Scientist: An aspartate stands out on the target's helical site, among alanines, valines and arginines. The target is a DUF6438 domain-containing protein from Sphingomonadaceae, possibly just one domain, and our binder is a nanobody.

The target sequence is: MKTVKLAAACGALAALGACATAAPGVAPAPAAGAPTSIAISVGPCFGFCPVYDVRVAADGAVVFTGERHTAVLGTRERRAAPDVYRALAADLAPFRPADGSTTAVPCTVSITDMATYTITWTGAAGQQTVATHRGGCREGAGRDLDVVLRAVPQRLGIEDWMRQTTRPGVSRG

The starting nanobody is: QVQLVETGGGLVQPGGSLRLSCTASGFIFSYSLMTWYRQAPGKQRELVAVILSGFSFINYTDSVRGRFTISRDNTKNMVYLQMNSLKPEDTAVYYCNVIGGPSWGQGTQVTVSS

Predicted starting complex, target first:
Amino acid sequence: MKTVKLAAACGALAALGACATAAPGVAPAPAAGAPTSIAISVGPCFGFCPVYDVRVAADGAVVFTGERHTAVLGTRERRAAPDVYRALAADLAPFRPADGSTTAVPCTVSITDMATYTITWTGAAGQQTVATHRGGCREGAGRDLDVVLRAVPQRLGIEDWMRQTTRPGVSRG
Amino acid sequence: QVQLVETGGGLVQPGGSLRLSCTASGFIFSYSLMTWYRQAPGKQRELVAVILSGFSFINYTDSVRGRFTISRDNTKNMVYLQMNSLKPEDTAVYYCNVIGGPSWGQGTQVTVSS
Repeated sequence: MKTVKLAAACGALAALGACATAAPGVAPAPAAGAPTSIAISVGPCFGFCPVYDVRVAADGAVVFTGERHTAVLGTRERRAAPDVYRALAADLAPFRPADGSTTAVPCTVSITDMATYTITWTGAAGQQTVATHRGGCREGAGRDLDVVLRAVPQRLGIEDWMRQTTRPGVSRG
Repeated sequence: QVQLVETGGGLVQPGGSLRLSCTASGFIFSYSLMTWYRQAPGKQRELVAVILSGFSFINYTDSVRGRFTISRDNTKNMVYLQMNSLKPEDTAVYYCNVIGGPSWGQGTQVTVSS
């Protein structure tokens, strides 16, 4: 049985009722028929942390969307070697919850005011499995996941796009 | 199956140095995020250092930063940990692995004592 997560077909977060809604922080589903992929959504912190989404597909396609405080705002694309996807998938596999579920990765001790990450595995049929992670976790599985997530910009070749950038007149968050 | 063999541990005095080596097989080493962990008696295994293959992403736990250096040789499937200015609190069994990996080698004992 699928969770109440649905593809975000209704633009922003949809109202309750018959309209499908995506969980907060979940990246939009890729087009039907797209290869298997992993998306990482980086949410705001209290300050001027970069806010962006990045998706890497099994064929190596990388799609970045800068939302706030990133050097690039909007969408950029590049290609990584397919082995980059496989290595990232392997490193994230211990943190993947049960198929079709959305689960927070345990974190008992964390630094406050850090960004929240959402990791979305999308299968060939479009099914999604989601893990959420509070950044700055100091021990255990959450610490290991924090390390994996911090390496993602270099791993996917997006560091120059996501680099923190503060623009005049733009607020925190 | 992932196979991990750690070597290079030993007994040293405070201030001494050791170089640990790790031979890894059974996975895509060139793109893997490789780590050193350590476990002192009665404590949880903790992450010490991490290195991304083929790139300059390197990170250390605060207690070893500036004293330990992680490196790797992708042509030999080897990971190294150069440990300088060793302290008694560095005493532990050291393990290499992929991050979060389910399989562990035997580890290599490092003992720092006068």

Colleague: Numbering runs sequentially along each chain, without an antibody scheme. All structures and binding changes here are computed predictions, and no measurement confirms them. We compare each variant with the parent sequence, meaning the best design so far.

Scientist: Take Y31L in CDR1. The binder's tyrosine rests against target D83 and V84, and its backbone hydrogen-bonds to target R155.

Colleague: The mutation is predicted to be harmless but no real help, so the parent sequence stays. Leucine keeps only the D83 contact, which suggests the ring and the lost contacts contribute little here.

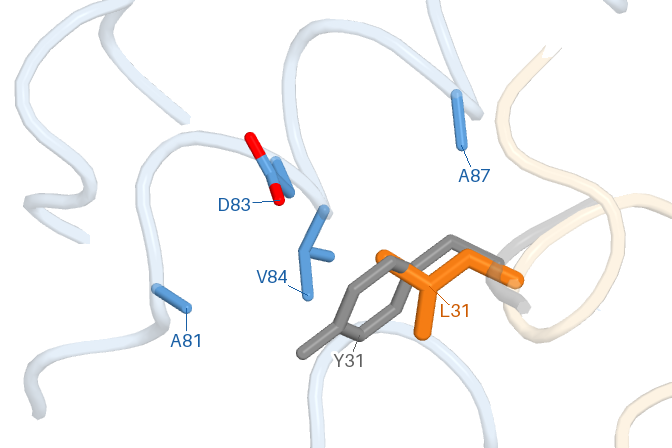
Y31L near target D83, V84 and A87, with the old side chain gray, the new one orange and target residues blue. In every panel, a dashed line is a polar contact in that particular model; the text counts only contacts that most of the models share.

Scientist: What about S32R+S56G+F57Y? S32 in CDR1 grazes target A87 and R155. In CDR2, S56 grazes target Q154, while F57 lies against R150, A151 and Q154, with a backbone hydrogen bond to Q154.

Colleague: This variant scores far above the start and becomes the parent sequence. R32 lies along target A87, A90 and D91, forming a salt bridge with that aspartate. G56 makes no lasting contact, Y57 touches target A151 and Q154, and binder Y37 gains a hydrogen bond to target D144. The charge pair is a plausible contributor, but the mutations share the credit.

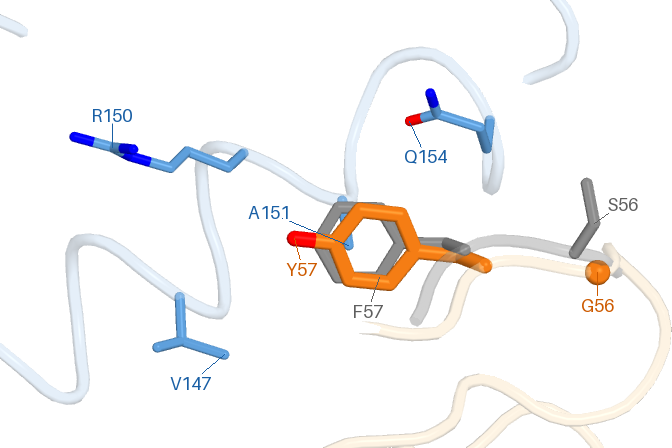
F57Y and S56G beside target V147, R150, A151 and Q154.

Scientist: R32K keeps the positive charge at the position paired with target D91. How does it fare?

Colleague: It is predicted to impair binding severely, and the model cannot place the binder reliably. Charge alone seems insufficient. Arginine's longer reach and flat guanidinium group may suit the aspartate and neighboring alanines better.

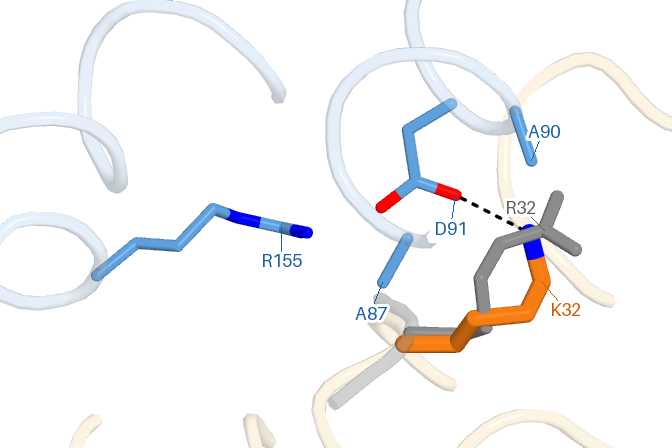
R32K with target A87, A90, D91 and R155.

Scientist: Consider F55G+I99V+G100D. F55 in CDR2 leans on target Q154 and R155. In CDR3, I99 contacts target D91, D144, V147 and V148, while G100 skims P94, F95 and D144.

Colleague: That is far less likely to bind, by the model, and no dependable complex emerges. An aspartate near target D144 could be repelled, and valine offers less packing surface, but the effects cannot be separated.

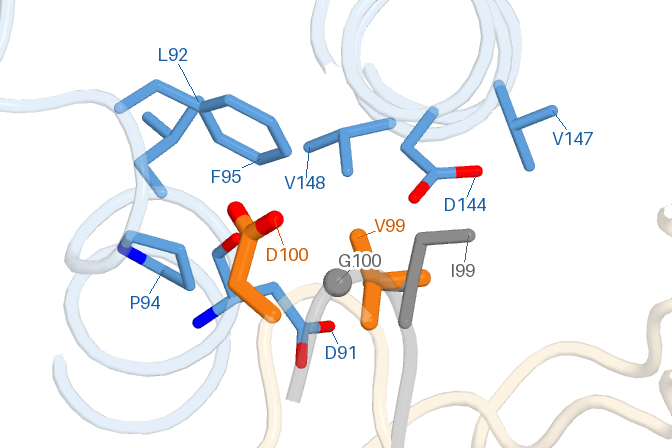
I99V and G100D near target D91, P94, D144, V147 and V148.

Scientist: And Y31N+Y57W+G100A? Y31 meets target D83, V84 and R155, Y57 sits on A151 and Q154, and G100 lies at the edge of P94, F95 and D144.

Colleague: It scores far below the parent sequence, with its placement uncertain. Lost packing at 31 or crowding at 57 or 100 could each be responsible.

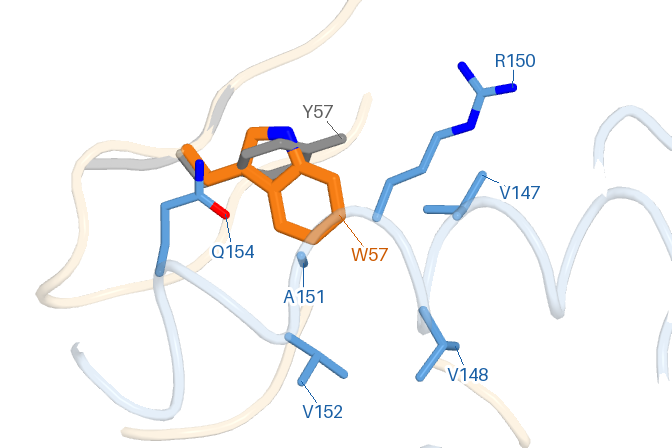
Y57W beside target R150, A151 and Q154.

Scientist: Suppose Y31L is made in this parent sequence, where tyrosine still touches target D83 and V84 and bonds to R155 through its backbone.

Colleague: Here it is predicted to be helpful, and it carries forward. Leucine retains all those contacts, so they don't explain the gain. A mutation that is neutral in one background can matter in another.

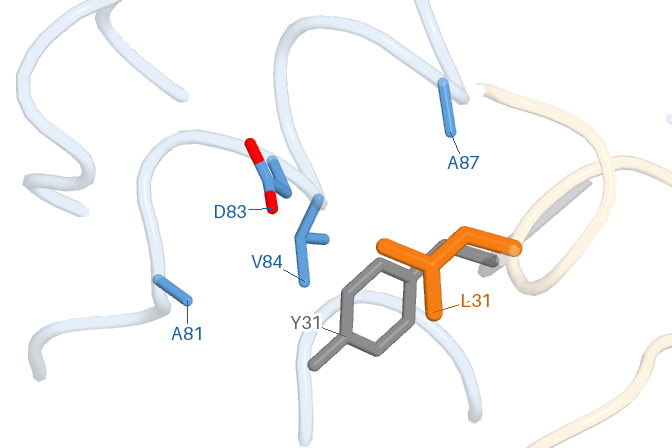
Y31L with target A81, D83, V84 and A87.

Scientist: R32Y puts an aromatic ring where arginine covers target A87 and A90 and pairs with D91.

Colleague: The model predicts a large loss of binding and finds no convincing arrangement. Tyrosine can donate a hydrogen bond but cannot form the salt bridge. Like lysine, it probably lacks arginine's combination of shape and charge.

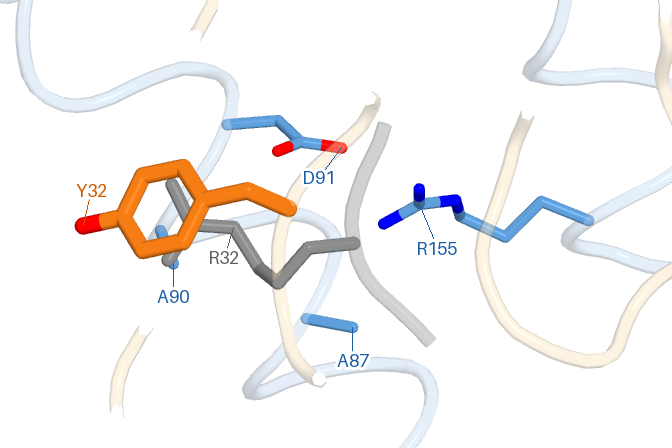
R32Y near target A87, A90, D91 and R155.

Scientist: What of G54D, at a CDR2 glycine with no persistent target contact?

Colleague: It is superior by the score and joins the parent sequence. D54 makes no persistent contact either, but its neighbors shift. Binder L52 now touches target Q154, binder Y57 gains a backbone hydrogen bond to Q154, and binder F55 leaves target Q154 and R155. The benefit may come indirectly, through the loop's shape.

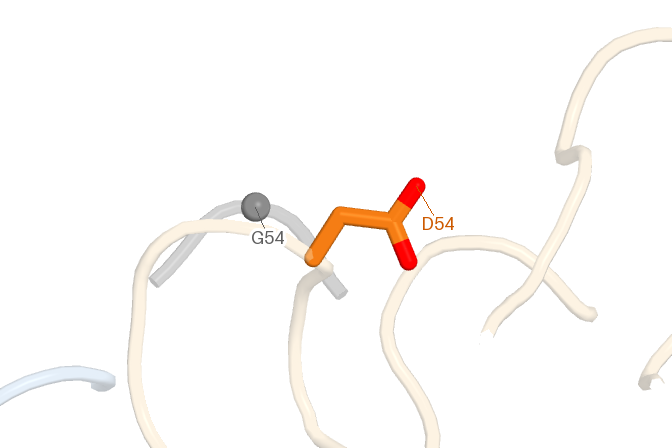
G54D, with no target residue close enough to be drawn.

Scientist: I99R replaces the isoleucine lying between target D91, D144, V147 and V148 with a positive residue.

Colleague: Predicted binding is greatly impaired, with no trustworthy pose. Despite the nearby aspartates, this spot includes a hydrophobic valine surface, which likely accommodates a long, charged side chain poorly.

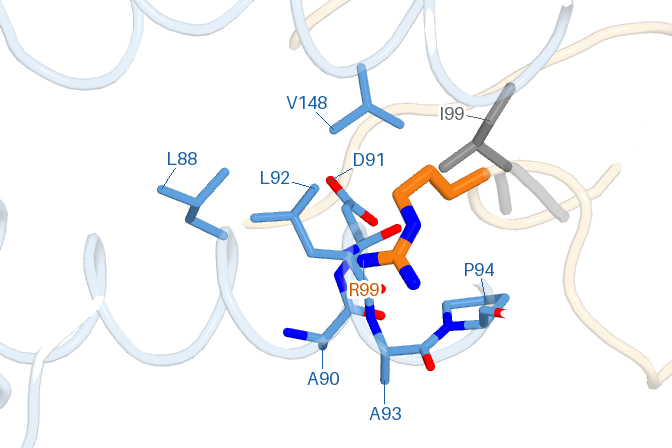
I99R near target D91, P94 and V148.

Scientist: How about Y57N+I99L+G100Q? Y57 rests on target R150 and A151, with its backbone bonded to Q154. I99 has the same aspartate and valine neighbors, and G100 brushes target P94 and D144.

Colleague: The variant is far inferior by the score. N57 touches target A151 and hydrogen-bonds to Q154, while Q100 meets P94 and F95 and hydrogen-bonds to D144. However, L99 retains only target D144, and binder L33 loses target A151. The new polar contacts may not repay the lost hydrophobic packing.

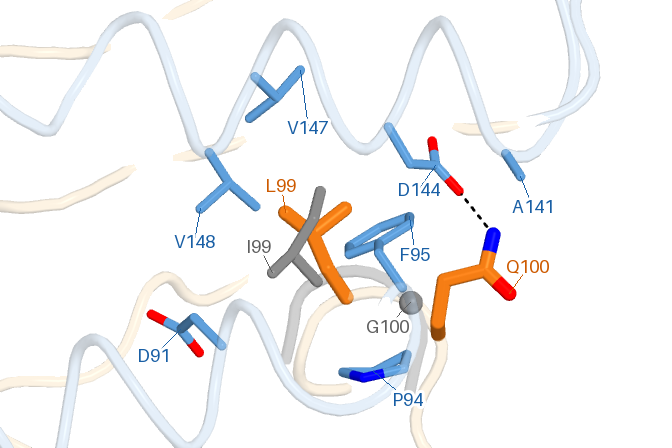
I99L and G100Q with target P94, F95, D144, V147 and V148.

Scientist: Then Y57R alone, exchanging the ring that lies on target R150 and A151?

Colleague: That is predicted to be harmful. Arginine keeps target A151 and the backbone bond to Q154, and adds a salt bridge to E159, but loses R150. An aromatic face probably suits target R150 better than another positive charge does.

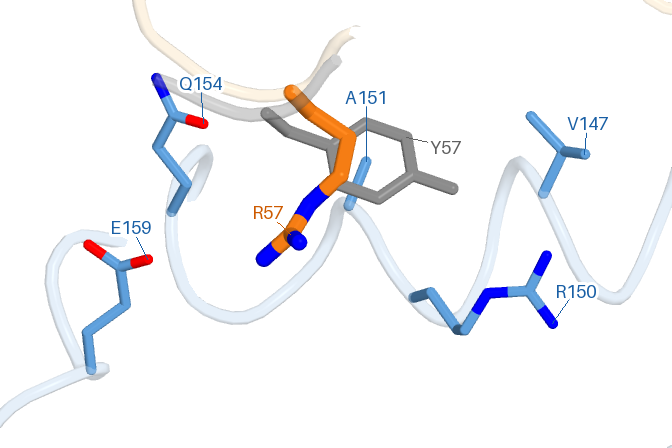
Y57R beside target R150, A151, Q154 and E159.

Scientist: Take L31F+R32S+Y57L. L31 touches target D83 and bonds to R155 through its backbone, R32 pairs with D91, and Y57 covers R150 and A151.

Colleague: It falls far below the parent sequence in score, and the model settles on no clear complex. Removing R32 is a reasonable suspect, given the single mutations there, though the other changes may contribute.

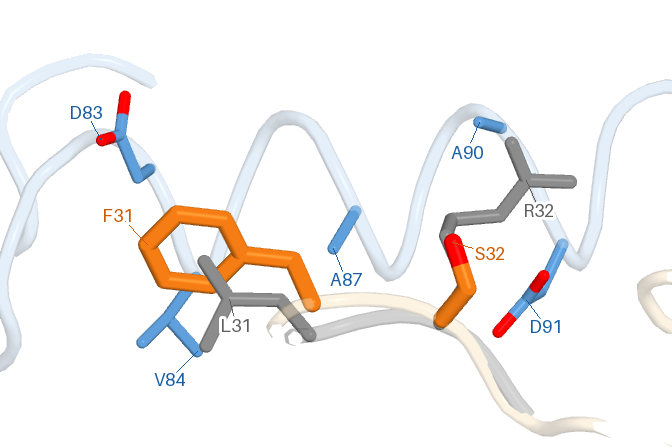
L31F and R32S near target D83, V84, A87, A90 and D91.

Scientist: V50M lengthens a CDR2 side chain that sits against target V147. What happens?

Colleague: It is much less likely to bind, by the model. Methionine keeps target V147 and reaches R150. Binder Q44 gains a hydrogen bond to target E139, and target Q154 trades binder L52 for Y57. These contacts don't readily explain the drop, though methionine offers R150 no complementary charge.

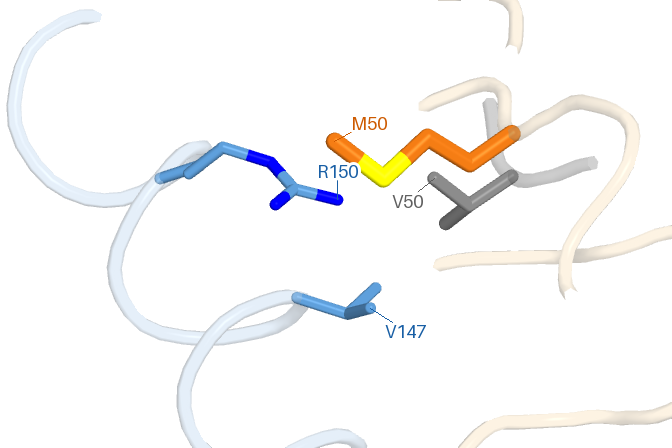
V50M with target V147 and R150.

Scientist: Consider V50E+F55G+I99P. V50 touches target V147, F55 now has no lasting contact, and I99 meets target D91, D144, V147 and V148.

Colleague: Together they are predicted to improve binding, making this the parent sequence. E50 keeps target V147 and forms a salt bridge with R150. G55 stays clear of the target, and P99 sits on D144 and V148.

Elsewhere, binder L31 moves from target D83 and R155 to R86 and A90, binder R32 leaves target A87, and binder Y37 meets target R143. The added charge pair may help, and proline may stiffen CDR3, but neither effect is isolated.

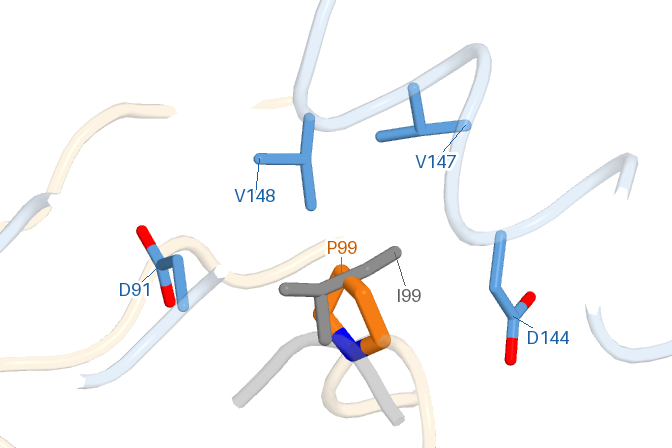
I99P near target D91, D144, V147 and V148.

Scientist: L31I changes only the branching of the side chain now lying on target R86, A87 and A90.

Colleague: Isoleucine scores below leucine. It keeps the target alanines but misses R86. Binder E50 also loses its contact with target V147, and binder P99 its packing against target D144. Branching nearer the backbone may shorten the reach and nudge the whole interface.

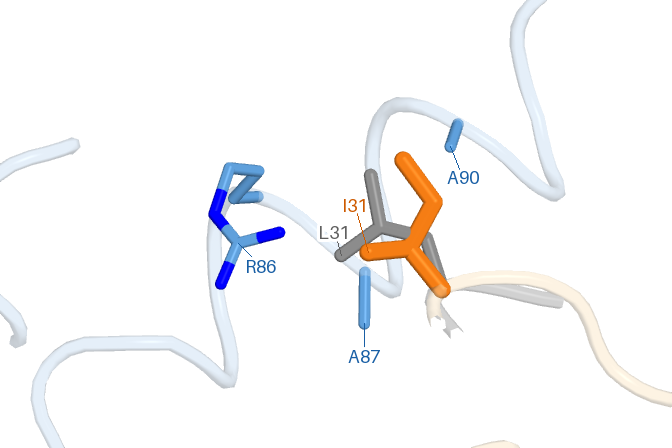
L31I beside target R86, A87 and A90.

Scientist: What does Y57R do in this background, where tyrosine covers target R150, A151 and Q154?

Colleague: It is predicted to be very harmful, leaving no reliable pose. As before, trading the ring for a positive charge beside target R150 looks unfavorable, and here it might also disturb that residue's pairing with binder E50.

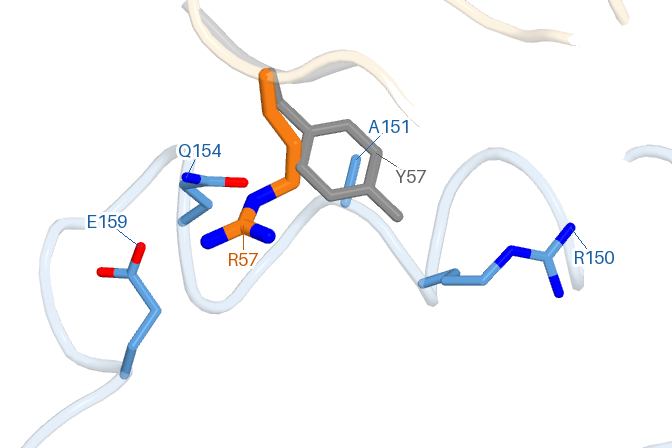
Y57R near target R150, A151, Q154 and E159.

Scientist: G100V adds a side chain where the glycine backbone now hydrogen-bonds to target D144.

Colleague: By the score it is greatly inferior, and its position on the target is unresolved. Glycine may permit a close approach or a backbone bend that valine cannot. The aspartate, alanine and glutamine variants fit that idea, although each carries other mutations.

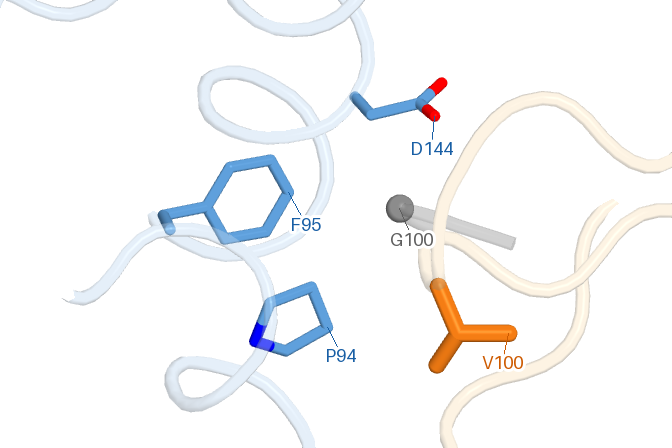
G100V with target P94, F95 and D144.

Scientist: And L31F+R32Y+G101R? L31 lies on target R86, A87 and A90, R32 meets A90 and pairs with D91, and G101 in CDR3 just reaches target D144.

Colleague: The model predicts much weaker binding and gives no credible complex. R32Y is already harmful on its own in an earlier background, so it could account for this, leaving the other mutations unjudged.

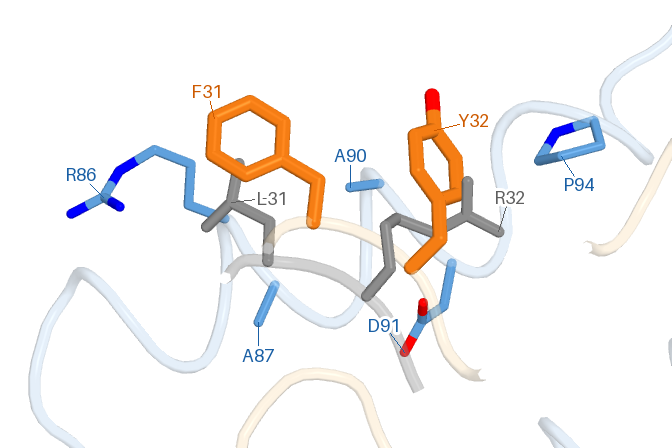
L31F and R32Y near target R86, A87, A90 and D91.

Scientist: Which design comes out best overall?

Colleague: The one carrying Y31L+S32R+V50E+G54D+F55G+S56G+F57Y+I99P. It scores far above the start, and its interface is predicted with confidence.

Its sequence is: QVQLVETGGGLVQPGGSLRLSCTASGFIFSLRLMTWYRQAPGKQRELVAEILSDGGYINYTDSVRGRFTISRDNTKNMVYLQMNSLKPEDTAVYYCNVPGGPSWGQGTQVTVSS

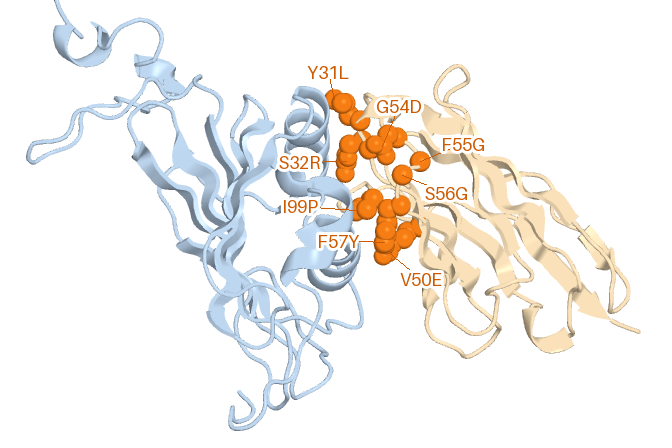
The whole final complex, with the target pale blue, the binder pale orange and side chains that differ from the start as orange spheres.

Scientist: So what does this target want from a binder?

Colleague: The predictions favor charge pairs around a compact hydrophobic patch. Target D91 takes arginine at binder position 32, plus a backbone hydrogen bond from binder L33. Target R150 pairs with glutamate at 50, though that mutation appears only in combination.

For packing, they favor leucine at 31 against target R86, A87 and A90, and an aromatic ring at 57 over R150, A151 and Q154. Binder L33 and L47 cover target V147, binder L52 meets target A151 and R155, and binder Y37 and R45 engage target R143. CDR3 does best with proline at 99, or isoleucine in earlier backgrounds, and glycine at 100, whose backbone bonds to target D144. Aspartate at 54 appears to help indirectly.

They disfavor lysine or tyrosine at 32, arginine at 57 or 99, methionine at 50, isoleucine at 31 and added bulk at 100.